The target was an acylphosphatase from Lactobacillales, a small enzyme that hydrolyzes acyl phosphates. The site comprised one helix, nearby loops and a few strand residues.

Target sequence: MRKKLVFHGKLSEGGVKYVAQRYAMQFHLTGVSSRGPEGTVVAEVQGNEDAIDQFKKKMAAGNQFFSVDKIDEETIPEIDEKMFRIG

Starting minibinder, 91 residues: GEPPTPADRLLIALLVDLIENGQLDDDFASFVVSRLKSPRQLARYMRHAAKELRELGREREFRRAARLVVRAARRKGKSEEYIRVAERYAQ

The target's helix offered Lys17, Tyr18 and Arg22, and its loops Glu13 and Phe65. All structures and binding effects here were computed, and none was tested experimentally. Each mutant was built from and compared with the reference, the best design up to that point.

## Asp17 to Arg

Binder Asp17, in helix 1, formed a salt bridge with target Arg22. In the model, swapping it for Arg rendered the binder far less sticky toward the target. The new side chain rested against target Met25, and like charges probably turned the former attraction into repulsion.

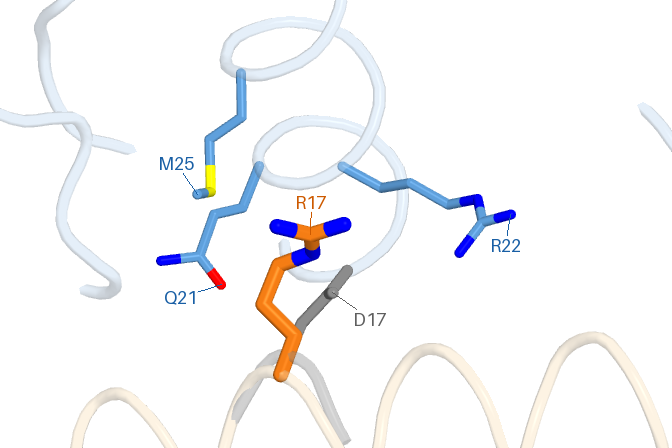
Asp17 to Arg, with the old side chain gray, the new one orange, and target Gln21, Arg22 and Met25 blue. Only one of the repeated predictions is pictured each time, with dashes for its possible hydrogen bonds; some don't hold up in repeat predictions, and the text doesn't count them.

## Arg35 to His

Binder Arg35, in helix 2, paired with target Glu13, hydrogen-bonded to the Gln64 backbone and touched Phe65. According to the prediction, His made the binder about equally good at holding the target, so the reference stayed. Histidine kept the Phe65 contact, and a hydrogen bond to target Ser12 perhaps offset the losses.

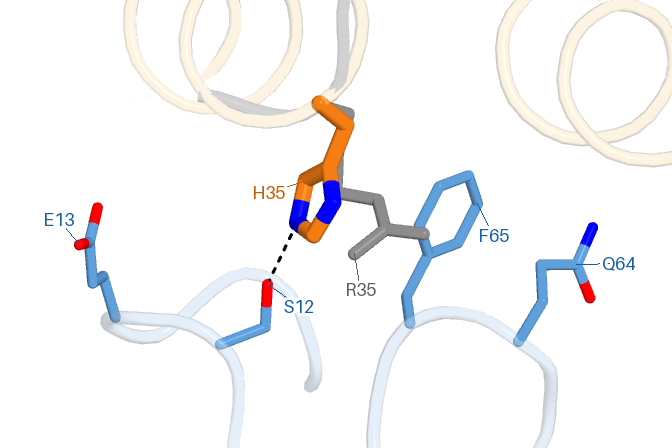
Arg35 to His, with target Ser12, Glu13, Gln64 and Phe65.

## Gln23 to Ile

From a binder loop, Gln23 hydrogen-bonded to target Gln21 and the Ile86 backbone, lying against Arg85 and Ile86. In this binder, Ile sharply reduced predicted binding. It only grazed Gln21, presumably suffering from its inability to form side-chain hydrogen bonds.

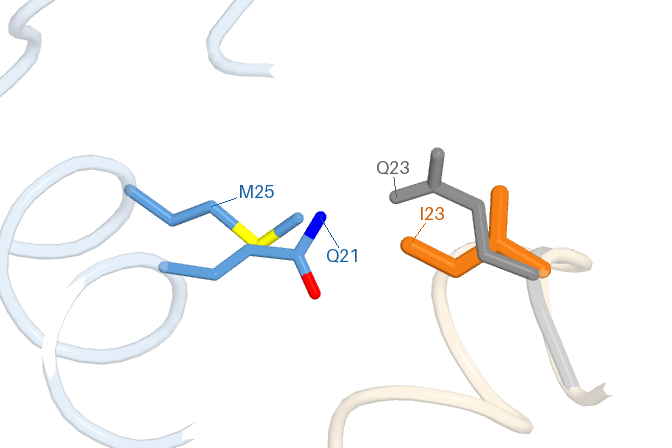
Gln23 to Ile, with target Gln21 and Met25 and the old binder overlaid on the new pose.

## Leu11 to Met

Binder Leu11, in helix 1, leaned on target Phe65. The model suggested that the Met mutant might well bind more tightly, and it became the reference. Methionine touched the same ring, perhaps fitting it more flexibly. Binder Asp27 also gained a salt bridge with target Arg35, but that had appeared in the first two mutants too, so the contacts did not explain the gain.

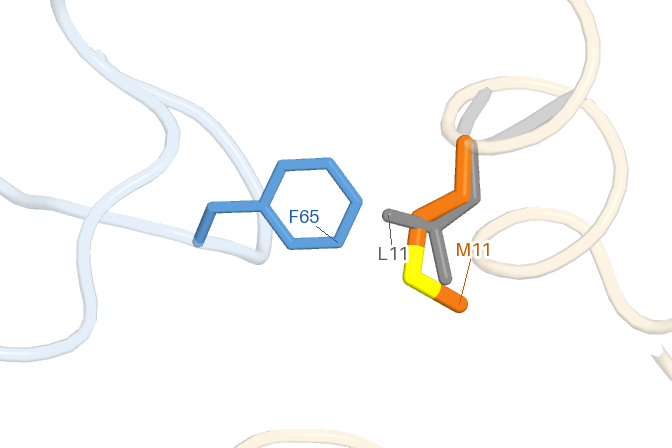
Leu11 to Met, with target Phe65.

## Asp17 to Arg, alongside Met11

Binder Asp17 still paired with target Arg22 when the Arg mutant was rebuilt from the new reference. It was predicted to be much the weaker binder. Arginine again traded the salt bridge for contact with target Met25, pointing to the same charge mismatch.

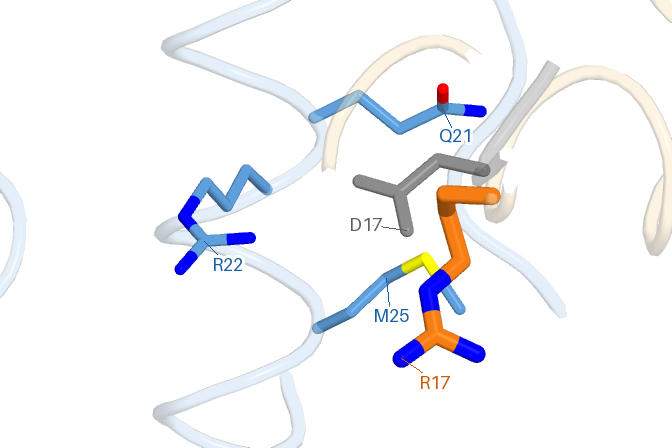
Asp17 to Arg, with target Gln21, Arg22 and Met25.

## Arg35 to Asn

Binder Arg35 contacted target Glu13, Gln64 and Phe65. The thing to know about the Asn swap was that it strengthened the computed interaction, so it was carried forward. Asparagine kept Phe65 and hydrogen-bonded to the Glu13 backbone. Binder Ser30 and Ser34 also reached Glu13, suggesting that the shorter side chain let helix 2 settle against this loop.

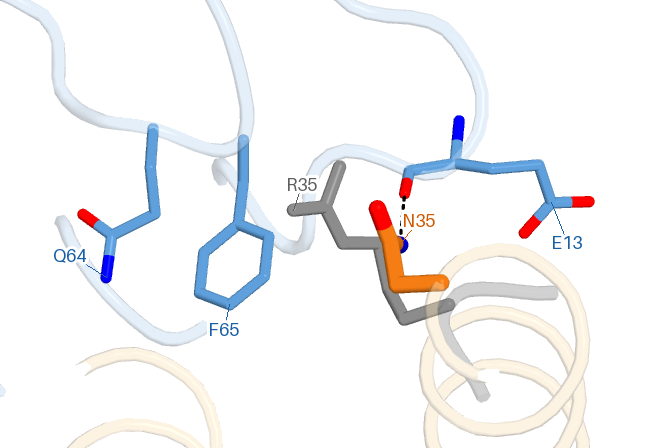
Arg35 to Asn, with target Glu13, Gln64 and Phe65.

## Leu10 to Met

Binder Leu10, in helix 1, sat against target Phe65. As modeled, Met rendered the binder less sticky. It still touched Phe65, but binder Ser30 and Asn35 lost their hydrogen bonds to target Glu13, possibly because altered packing shifted the neighboring helix.

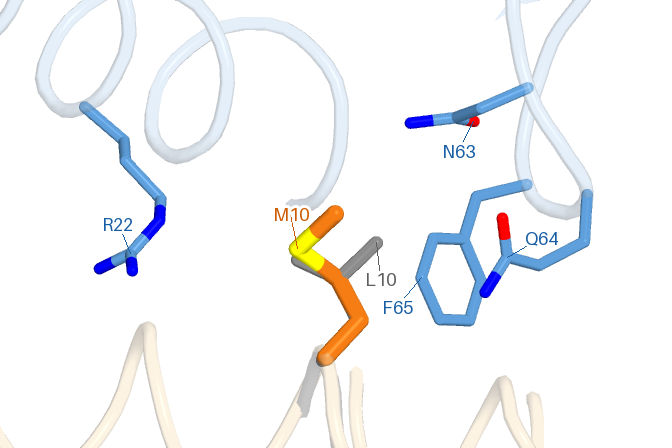
Leu10 to Met, with target Arg22, Asn63, Gln64 and Phe65.

## Asp25 to Glu

Asp25, in the binder's loop, paired with target Lys17 and both touched and hydrogen-bonded to Tyr18. According to the prediction, Glu made the binder better at holding the target, and this mutant became the reference. The contacts were unchanged and offered no clear explanation, although the extra methylene may have eased their geometry.

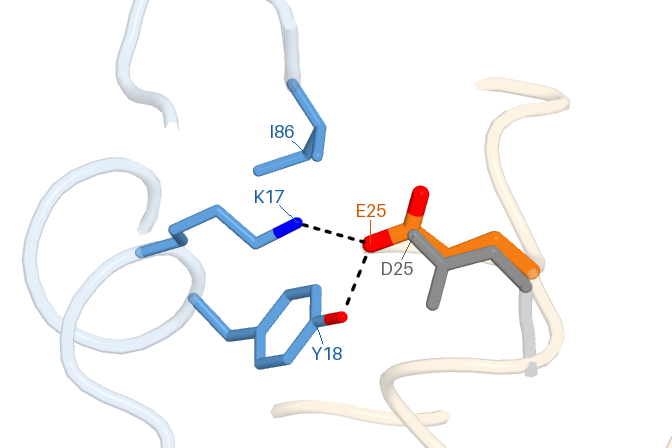
Asp25 to Glu, with target Lys17, Tyr18 and Ile86.

## Asn35 to Met

Binder Asn35 hydrogen-bonded to the target's Glu13 backbone and touched Phe65. Here, Met greatly reduced predicted binding. Only the Phe65 contact survived, suggesting that nonpolar packing could not replace the amide's hydrogen bond.

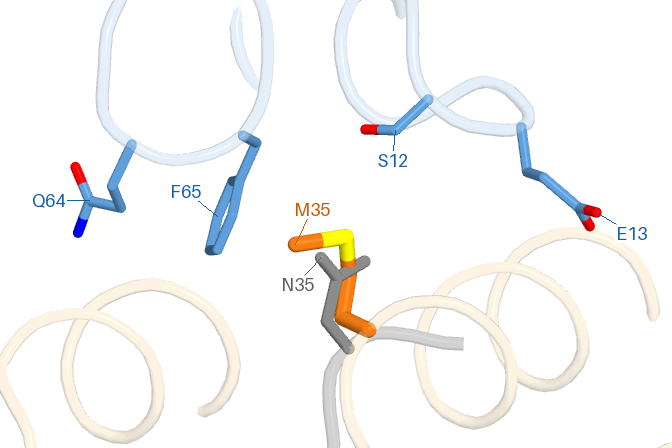
Asn35 to Met, with target Ser12, Glu13, Gln64 and Phe65.

## Leu14 to Val

Binder Leu14, in helix 1, nestled among target Tyr18, Val19 and Arg22. Taken alone, the Val mutant was expected to bind far less tightly than the reference. Valine kept Tyr18 and Arg22 but missed Val19, probably being too short to fill the space.

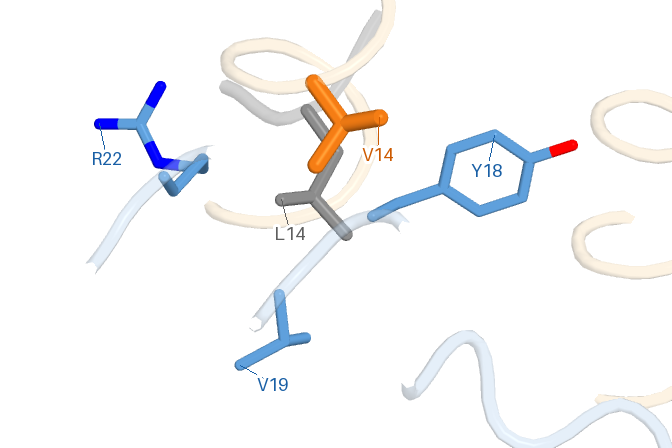
Leu14 to Val, with target Tyr18, Val19 and Arg22.

## Phe31 to Leu

Binder Phe31, in helix 2, covered target Gly14, Gly15 and Phe65, while its backbone hydrogen-bonded to Glu13. Built from the reference, the Leu mutant was computed to be the weaker binder by far. Leucine touched target Glu13, Gly15 and Tyr18, but binder positions 11, 31 and 35 all lost Phe65. The flat ring had likely organized this cluster.

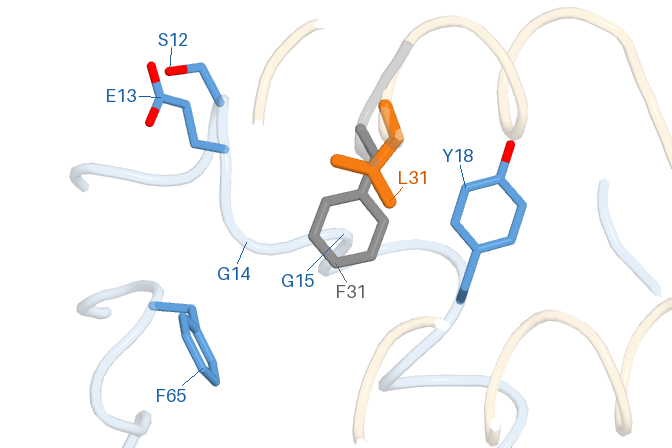
Phe31 to Leu, with target Ser12 through Gly15, Tyr18 and Phe65.

## Leu18 to Glu

Binder Leu18, in helix 1, lay against target Tyr18 and Ile86. The main finding was that Glu greatly weakened the predicted interaction. The binder adopted a different pose, with glutamate pairing with target Arg22 and hydrogen-bonding to Gln26. A charge probably did not suit the original nonpolar patch.

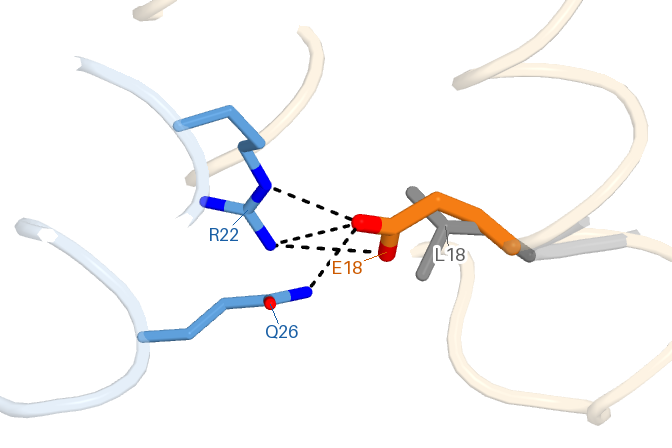
Leu18 to Glu, with target Arg22 and Gln26 and the old binder overlaid on the new pose.

## Leu10 to Phe

Binder Leu10 touched only target Phe65. In the model, Phe left the binder far less sticky. The ring additionally reached target Val19 and Arg22, but binder Phe31 lost target Gly14, and binder Asn35 exchanged its Glu13 bond for one to target Ser12. As with Met, disturbing that loop seemed costly.

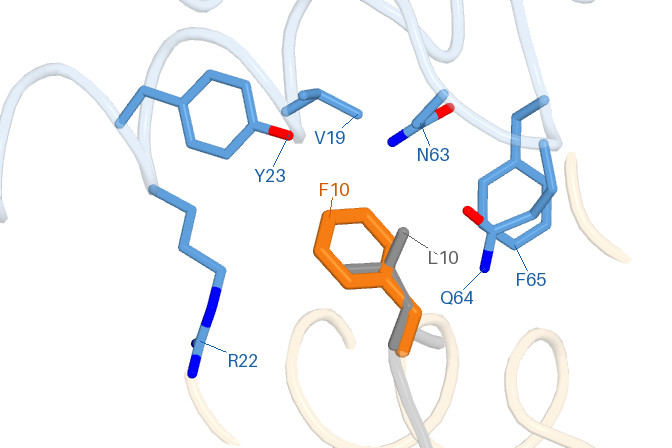
Leu10 to Phe, with target residues including Val19, Arg22 and Phe65.

## Phe31 to Tyr

The ring of binder Phe31 lay over target Gly14, Gly15 and Phe65. According to the prediction, Tyr made the binder much worse at holding the target. Tyrosine kept the glycines and met target Tyr18, but lost Phe65 and the backbone bond to Glu13. Accommodating the hydroxyl may have displaced the ring.

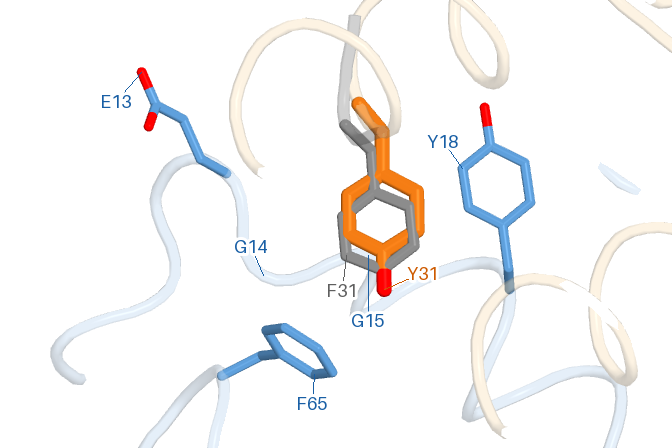
Phe31 to Tyr, with target Glu13, Gly14, Gly15, Tyr18 and Phe65.

## Phe28 to Asp

Binder Phe28, in helix 2, held target Tyr18 through packing and a backbone hydrogen bond. In this binder, Asp severely reduced computed binding. No reliable pose emerged, so new contacts could not be read, but lost aromatic packing was a plausible cause.

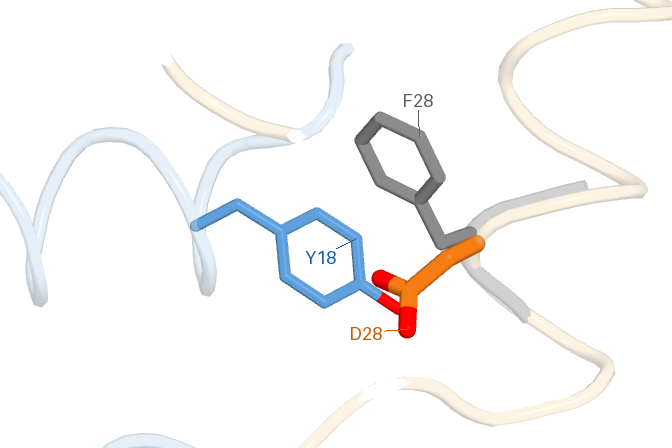
Phe28 to Asp, overlaid on the earlier design's pose, with target Tyr18.

## Asn35 to Arg

Binder Asn35 linked the target's Glu13 backbone and Phe65. The mutant restoring Arg was expected to bind far less tightly than the reference. Arginine touched Phe65 without recovering its original polar contacts, and binder Glu25 lost its salt bridge with target Lys17. The long side chain apparently fitted poorly here.

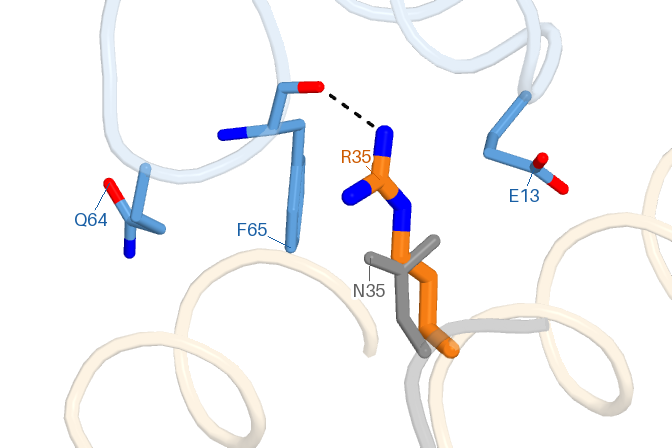
Asn35 to Arg, with target Glu13, Gln64 and Phe65.

## Asn35 to His

Binder Asn35, still engaging the target's Glu13 backbone and Phe65, was swapped for His. This mutant was predicted to be the weaker binder. Histidine kept Phe65 but lacked the hydrogen bond, and binder Ser34 and Lys76 also lost Glu13. A small amide again seemed the better match.

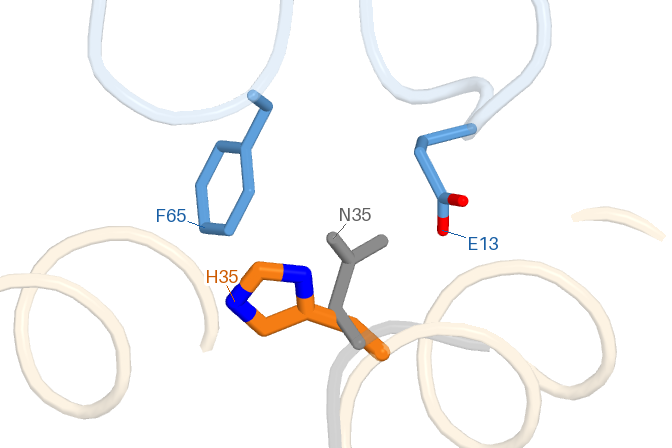
Asn35 to His, with target Glu13 and Phe65.

## The resulting design

The best design carried Leu11 to Met, Asp25 to Glu and Arg35 to Asn. It was predicted to bind far better than the start, with a confidently modeled interface.

Final sequence: GEPPTPADRLMIALLVDLIENGQLEDDFASFVVSNLKSPRQLARYMRHAAKELRELGREREFRRAARLVVRAARRKGKSEEYIRVAERYAQ

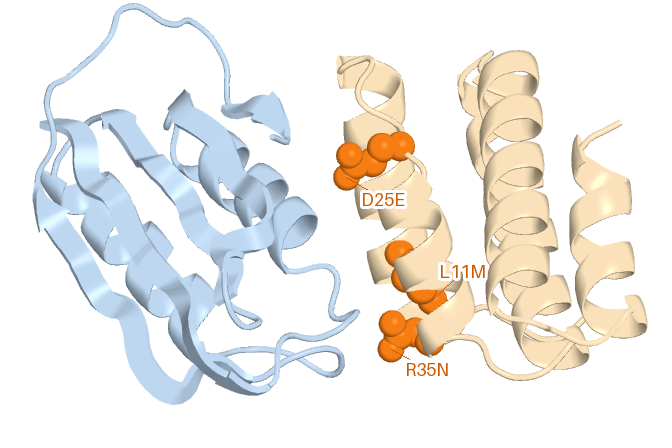
The final complex, with the target pale blue, the binder pale orange and the swapped side chains as orange spheres.

The predictions favored a closely fitted nonpolar core. Binder Leu10, Met11 and Phe31 gathered around target Phe65, while binder Leu14, Leu18 and Phe28 surrounded target Tyr18. Around that core, they favored acids at binder positions 17 and 25, facing target Arg22 and Lys17, with Glu preferred at 25. They also favored the amides of binder Gln23 and Asn35, which bonded to the target's backbone.

The binder swaps they disfavored were a positive charge at 17, acids at 18 or 28, a shorter side chain at 14, larger ones at 10, Leu or Tyr at 31, a nonpolar residue at 23, and bulkier replacements for Asn35.